# Substitutions in a minibinder against a Mycobacteriales toxin-antitoxin system protein

The target is a toxin-antitoxin system protein from Mycobacteriales.

Target sequence: MAGRPHKGDRALIQTRPFDEVLHLVIGRQHAAGIKELSPYLADVLAIHVGREDLVAELGQRQSLPLDQDTDDLLAPYPGRRTLVQTRPHREVWTAVHERQKSAGVSSVSQYVADVLAMHVGREDLVVELGRKEGLPLAM

Starting binder sequence: SEAALKEAIKEGLREFASGFMDVLVNLPDKGQKYDSEFYEAYLKHGKAFKAEAEKAKSLEEVEKAFKKYAGKYKKAKEEIKNR

Structure prediction before any mutation:
């Protein structure tokens, strides 16, 4: 174990989701009872790549009720993006990079932003992931 | 007009959401650590503004409601930031 930190087997991912997506992600984080965004994002990515064994908090805290009045609030200004970050387990980090390359998405930042848009049901705000496969030829 | 009132309320709600997003950008050590509290403050004051503003009959009443709850939201954010 020389040279590998005990808790430092995590690696950084930065992403710039649309604020409209991020607002909903944070709502999901809050409903899950998770106090901080970075751990929530790490768990979402672990599940996304099929590594539920590396989930730290999601599904292990008392859920808070979703407030339906919250869903009626208007989204943040359209088109704005906010930089956020997460430090998933290195194996999750690696799997995310492999999926980004296999999907032909231009960056990990954009891949994760697109995953988060799908996570909250805003497929209309996906920019690159799966877009060519979803375009109809007979418009 | 009713359309003008609805647009003013929409812009006010966007300002509350923008103020919350600014916390994430401008206070990453506090915003990430206390983001649930900042989110709760945004929801509380944004919903209170919406509820009062939807009863308004003029743009002046919407503006008064906005200033009232934007002020309360600003104070709540400062209290969380100072912990």
């Amino acid at each position: 174990m020389a040279g590998r930190p005990h808790k430092g087997d995590r690696a950084l991912i930065q992403t710039r989701p649309f604020d409209e997506v991020l607002h909903l992600v944070i709502g999901r984080q809050h409903a899950a009872g998770i106090k901080e965004l970075s751990p929530y994002l790490a768990d979402v990515l672990a599940i996304h790549v099929g590594r539920e064994d590396l989930v730290a908090e999601l599904g292990q805290r008392q859920s808070l009720p979703l407030d339906q009045d919250t869903d009626d609030l208007l989204a943040p200004y359209p088109g704005r993006r906010t930089l956020v970050q997460t430090r998933p387990h290195r194996e999750v980090w690696t799997a995310v990079h492999e999926r980004q390359k296999s999907a032909g998405v231009s960056s990990v930042s954009q891949y994760v932003a697109d995953v988060l848009a799908m996570h909250v049901g805003r497929e209309d705000l996906v920019v690159e992931l799966g877009r060519k496969e979803g375009l109809p030829l007979a418009m | 007009s009713e359309a003008a009132l609805k647009e003013a309320i929409k812009e006010g709600l966007r300002e509350f959401a923008s103020g919350f997003m600014d916390v994430l950008v401008n206070l990453p050590d506090k915003g990430q650590k206390y983001d649930s509290e900042f989110y709760e403050a945004y929801l509380k004051h944004g919903k209170a503004f919406k509820a009062e503003a939807e009863k308004a009959k003029s743009l002046e009443e919407v503006e008064k409601a906005f200033k009232k709850y934007a002020g309360k939201y600003k104070k709540a954010k400062e209290e969380i930031k100072n912990r």

All structures and binding effects are computational predictions, not experimental measurements.

## 1. D35S

Binder D35, in helix 2, hydrogen-bonds to target Q29 and the L37 backbone and rests against L37. The predicted verdict on D35S is a greatly improved binder, which becomes the current lead.

Serine keeps the hydrogen bonds and packs against target I26. Binder L24 also reaches I26, while binder Q32 gains packing and a backbone hydrogen bond with target L37. A smaller, uncharged side chain probably lets the helices settle closer to this hydrophobic patch.

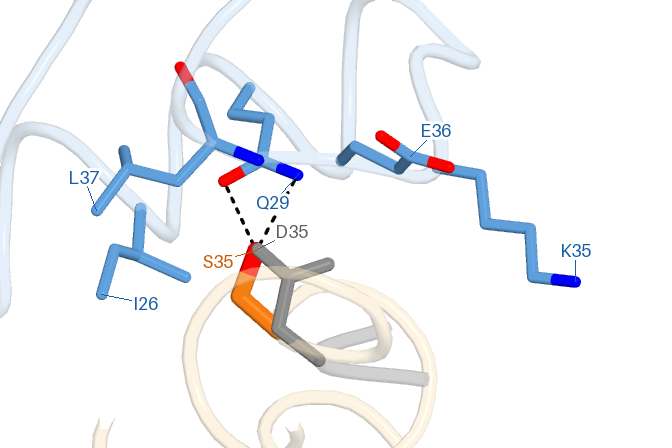
D35S, with the old side chain in gray, the new in orange, and target I26, Q29, K35, E36 and L37 in blue. Here and below, any dashes link polar atoms that lie close in one sampled model; a bond that most other predictions lack is treated as absent in the text.

## 2. Y42F

Binder Y42, in helix 2, contacts target H23 and L73 and hydrogen-bonds to H23. Here Y42F keeps predicted binding steady and is not carried forward.

Phenylalanine preserves the packing without the hydrogen bond, suggesting that the ring matters more than its hydroxyl.

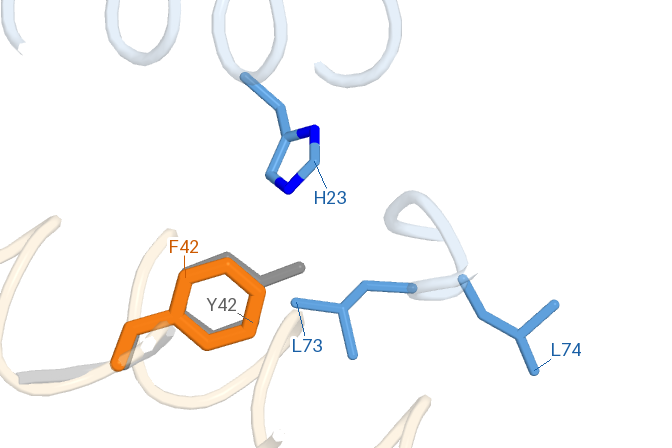
Y42F beside target H23, L73 and L74.

## 3. F20W, S36H, E40N and K50Y

Binder F20, in helix 1, contacts target I26. In helix 2, S36 meets target K35, E40 grazes target H30, and K50 lies against target D72. With these substitutions in place, predicted binding falls, and the current lead stands.

W20 still contacts target I26, and H36 and N40 engage target H30. However, Y50 has no stable partner, and binder R14, M21 and L24 lose contacts with target A75, P76 and I26, respectively. The bulkier tryptophan may displace helix 1, although its effect is not isolated.

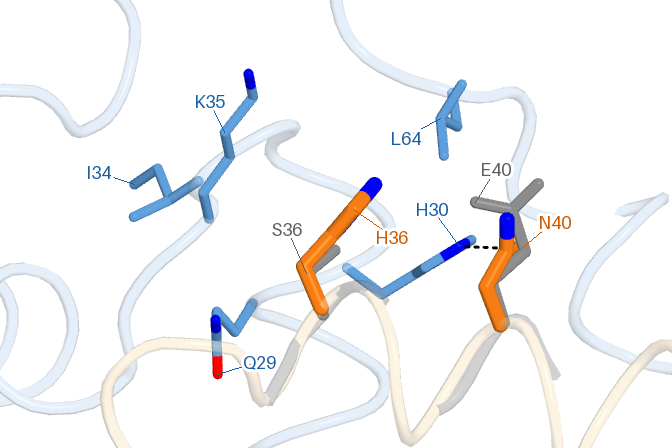
S36H and E40N near target Q29, H30, I34 and K35.

## 4. A17M, Q32K, E40K and Y42L

Binder A17, in helix 1, touches target P76. In helix 2, Q32 contacts target L37 and V84 and hydrogen-bonds to the L37 and Q85 backbones, E40 skims target H30, and Y42 meets target H23 and L73. Checked in silico, the variant looks like a downgrade and is set aside.

M17 adds contact with target H23 and K40 leans on target H30, but K32 loses its bond to target Q85, and binder L42 and M21 no longer reach H23. These losses may outweigh the gains.

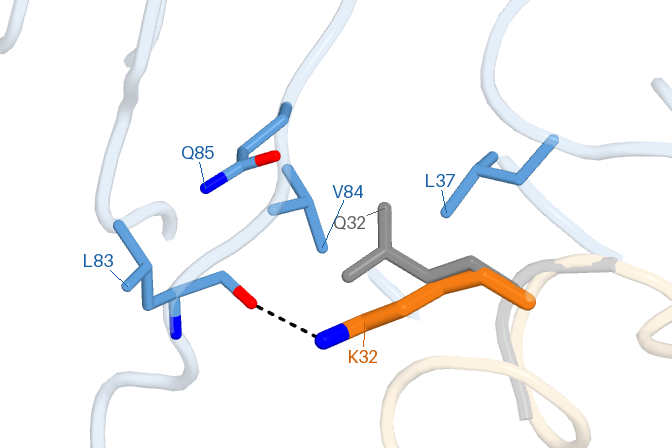
Q32K beside target L37, V84 and Q85.

## 5. R14I, M21H, Y34D and Y39Q

In binder helix 1, R14 contacts target A75 and Y77, and M21 sits among target D19, L22, H23 and P76. In helix 2, Y34 touches target K35, and Y39 covers target I26, G27 and H30. This variant is predicted to perform far worse against the target than the current lead.

No reliable bound arrangement emerges, so its contacts are unknown. Replacing methionine and aromatic rings with more polar groups plausibly removes important hydrophobic packing.

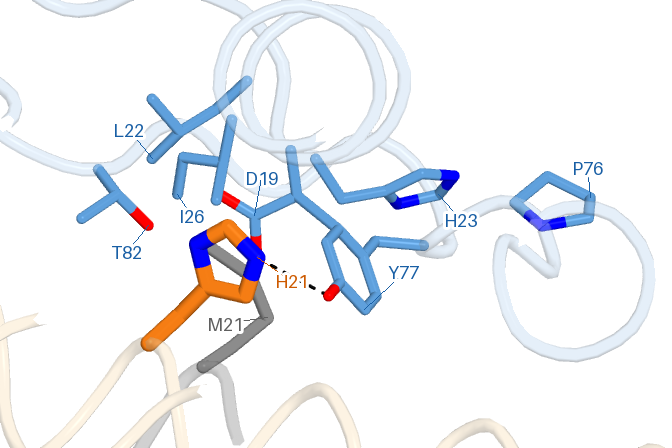
M21H among target D19, L22, H23 and P76.

## 6. M21E, Q32V, E37D and K47I

Binder M21 lies in the patch around target L22, and Q32 bridges target L37 and Q85. In helix 2, E37 brushes target K35, and K47 forms salt bridges with target D67 and D69. As for this combination, the binder is expected to end up binding far worse.

The complex cannot be modelled with confidence. Possible causes include a new negative charge beside target D19 and the removal of the Q32 amide and K47 charge.

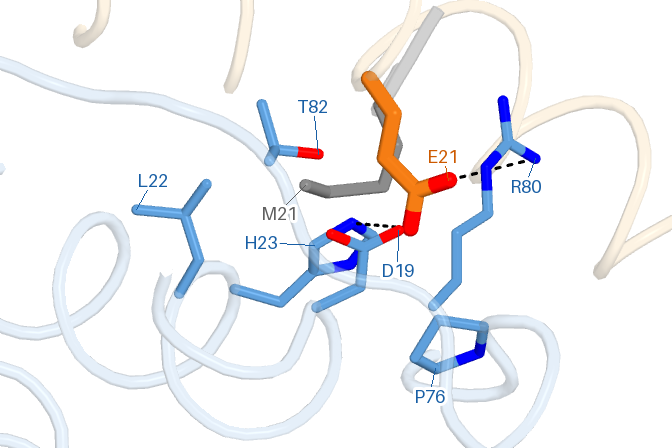
M21E among target D19, L22, H23 and P76.

## 7. K10R

Binder K10, in helix 1, rests on target L74. The computed verdict on K10R is an equivalent binder, so lysine stays.

Arginine makes the same contact, probably because both side chains offer the leucine an aliphatic stem.

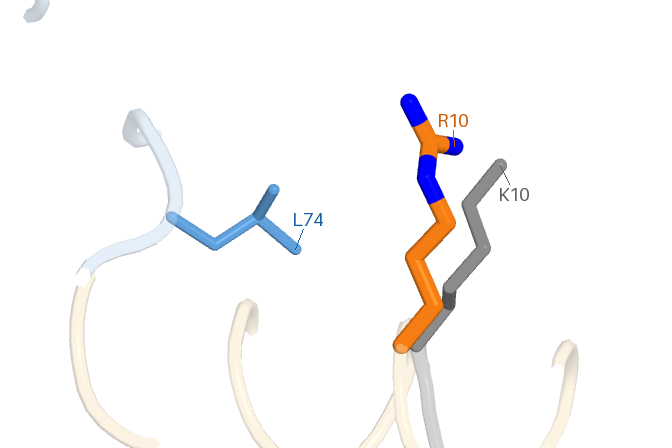
K10R beside target L74.

## 8. E60D

Binder E60, in helix 3, has no persistent contact with the target. Here E60D leaves predicted binding about the same and is not adopted.

Aspartate also stays clear of the target, consistent with a conservative change outside the interface.

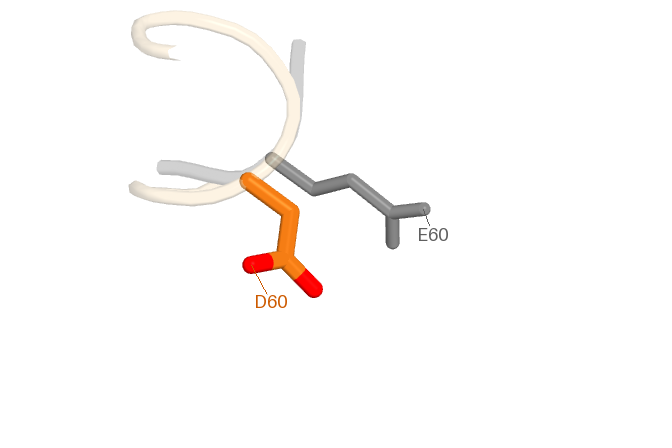
E60D, with no target residue near enough to draw.

## 9. K47R

Binder K47 pairs with the acidic target residues D67 and D69. With K47R in place, modelled binding stays level, and the current lead is retained.

Arginine keeps the salt bridge to D67 but only packs against D69. Binder M21 loses contact with target H23, and binder D22 its salt bridge to target R80. These interactions appear dispensable in this setting.

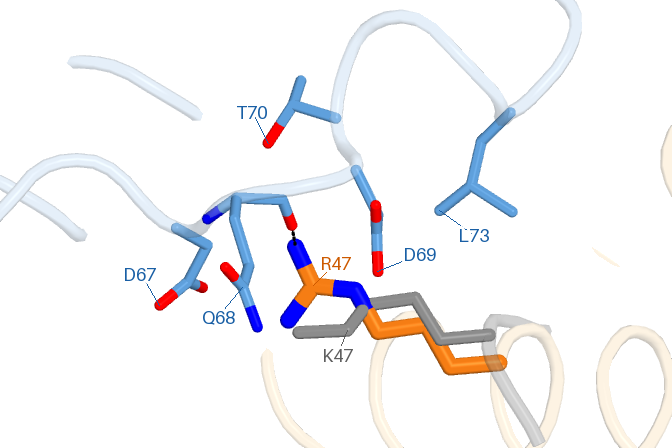
K47R near target D67, D69 and L73.

## 10. Q32L

Binder Q32 lies against target L37 and V84, and its side chain hydrogen-bonds to the target Q85 backbone. Evaluated in silico, Q32L looks like a large downgrade.

Leucine retains the packing and the backbone bond with L37, but its side chain cannot bond to Q85. This single substitution suggests that the amide is an anchor for which hydrophobic contact does not compensate.

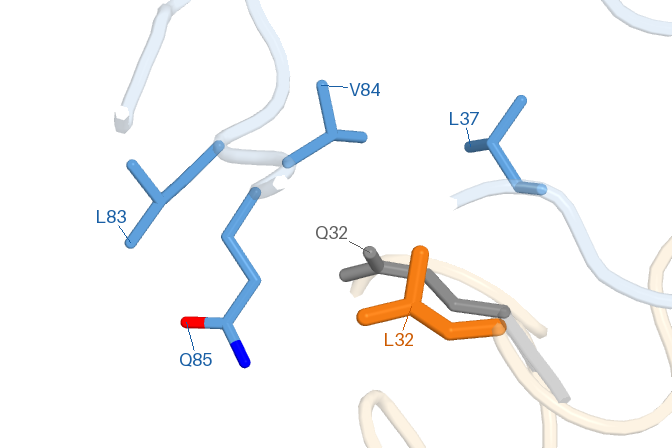
Q32L beside target L37, V84 and Q85.

## 11. S35Q

Binder S35 touches target I26 and hydrogen-bonds to target Q29 and the L37 backbone. Against the target, the S35Q form is predicted to perform far worse than the current lead.

Glutamine keeps the hydrogen bonds but not the I26 contact. Binder R14, D22 and L24 also lose interactions with target A75, R80 and L22, respectively. The longer side chain probably props the surfaces apart.

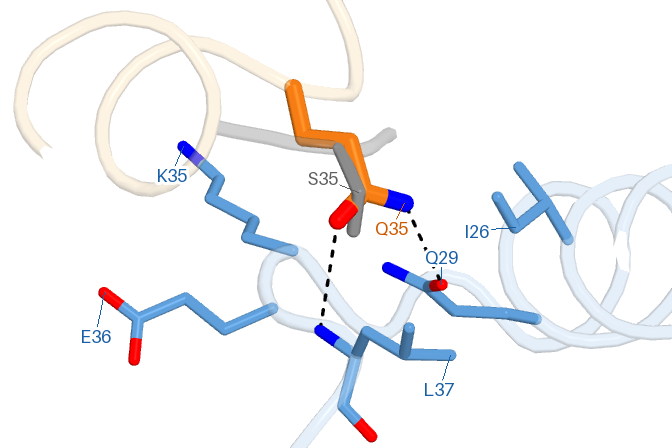
S35Q among target I26, Q29 and L37.

## 12. E37T

Binder E37 makes only marginal contact with target K35. As for E37T, the variant is expected to bind about as well as before, and glutamate stays.

Threonine makes no lasting target contact, so this position seems to contribute little.

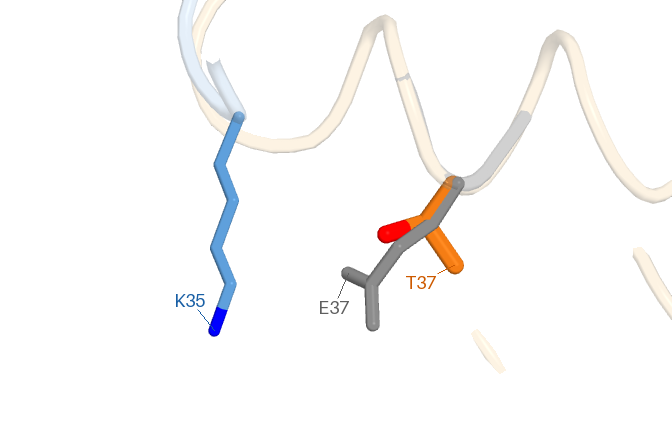
E37T near target K35.

## 13. S35Y

Binder S35 sits between target I26, Q29 and L37. For S35Y, the predicted verdict is a severely impaired binder.

Tyrosine lies against target I26, G27 and H30 and gives up serine's hydrogen bonds. Helix 1 gains contacts with target Y77 but loses others with target A75 and L22, and binder Q32 loses its backbone bond to target L37. The ring appears too large for the serine site, shifting the binder.

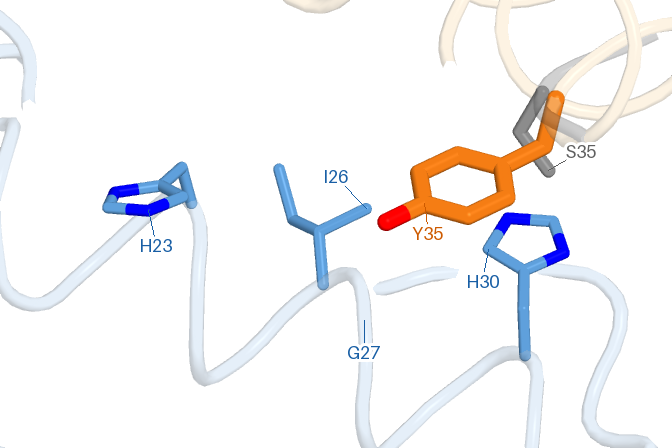
S35Y near target H23, I26, G27 and H30, with the old binder laid onto the new pose.

## 14. L24M, Y39P, E40Q and K47D

Binder L24, in helix 1, contacts target L22 and I26. Y39 spans target I26, G27 and H30, E40 grazes that histidine, and K47 pairs with target D67 and D69. Here the substitutions sharply lower predicted binding.

The variant has no dependable placement on the target. Proline may distort helix 2, and D47 may repel the target aspartates, but the individual effects cannot be separated.

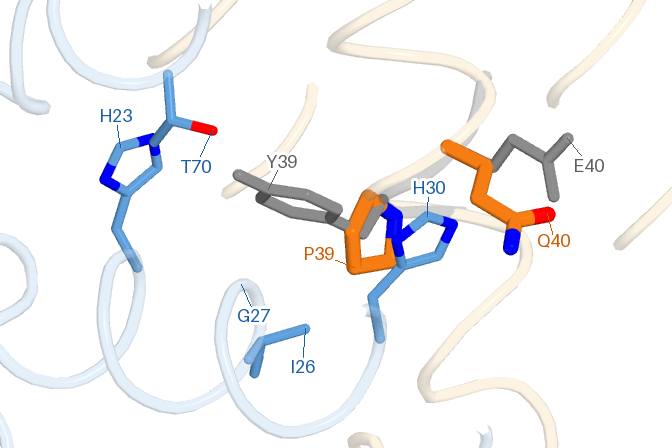
Y39P and E40Q near target I26, G27 and H30, with the variant laid onto the earlier design's pose.

## 15. V25T, L27D, E78D and R83Q

Binder V25, in helix 1, contacts target T82. Binder L27 in a loop, E78 in helix 3 and the terminal R83 have no regular target partners. With these substitutions in place, predicted binding rises, and the variant becomes the current lead.

T25 only brushes target T82, Q83 grazes target K35, and D27 and D78 remain uninvolved. Binder Y42 gains a hydrogen bond to the target L74 backbone, while binder M21 and D22 lose their links to target H23 and R80. These contacts do not clearly explain the gain, and no single substitution can be credited.

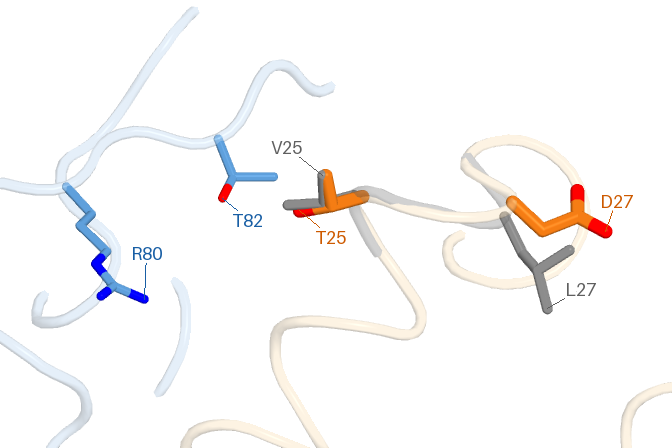
V25T and L27D near target R80 and T82.

## 16. S35Q

In the updated lead, binder S35 still engages target I26, Q29 and L37. Checked in silico on this background, S35Q again looks like a large downgrade.

Glutamine keeps the hydrogen bonds and loses I26. Contacts with target H23 and R80 return, but binder L13, M21 and L24 separate from target L74, P76 and L22, respectively. The repeated result supports a size limit at binder position 35.

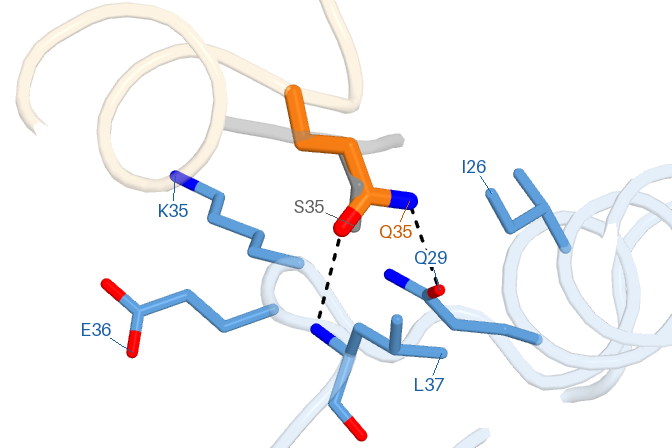
S35Q among target I26, Q29, K35 and L37.

## Final design and target preferences

The best design is variant 15, which carries V25T, L27D, D35S, E78D and R83Q. It has a confidently modelled interface and is predicted to bind far better than the starting binder.

Final sequence: SEAALKEAIKEGLREFASGFMDVLTNDPDKGQKYSSEFYEAYLKHGKAFKAEAEKAKSLEEVEKAFKKYAGKYKKAKDEIKNQ

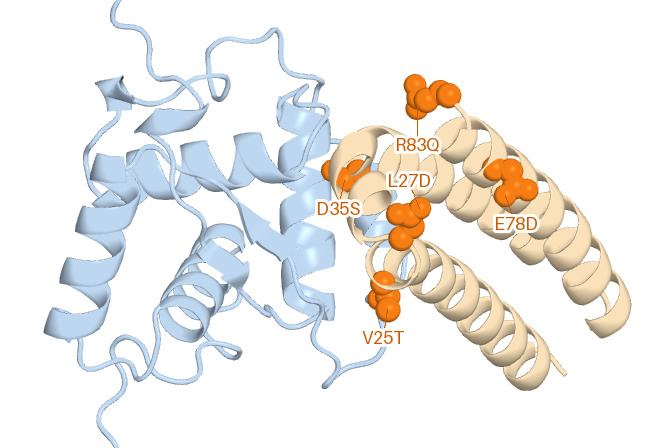
The final complex, with the target in pale blue, the binder in pale orange, and side chains that differ from the start as orange spheres.

The predictions most clearly favor a small, neutral hydrogen-bonding residue, serine, at binder position 35, facing target I26, Q29 and L37. They also favor glutamine at binder position 32, where its amide reaches the target Q85 backbone.

Binder F20, M21, L24 and Y39 supply hydrophobic and aromatic packing around target L22 and I26, although they are tested only in combined substitutions. Either tyrosine or phenylalanine suits binder position 42, beside target H23 and L73, and either lysine or arginine suits position 47, opposite target D67 and D69. Binder positions 10, 37 and 60 tolerate the single substitutions tried.

The predictions disfavor aspartate or bulky residues at binder position 35 and leucine at 32. Less certainly, they argue against polar replacements for M21, proline within helix 2, and a negative charge at binder position 47.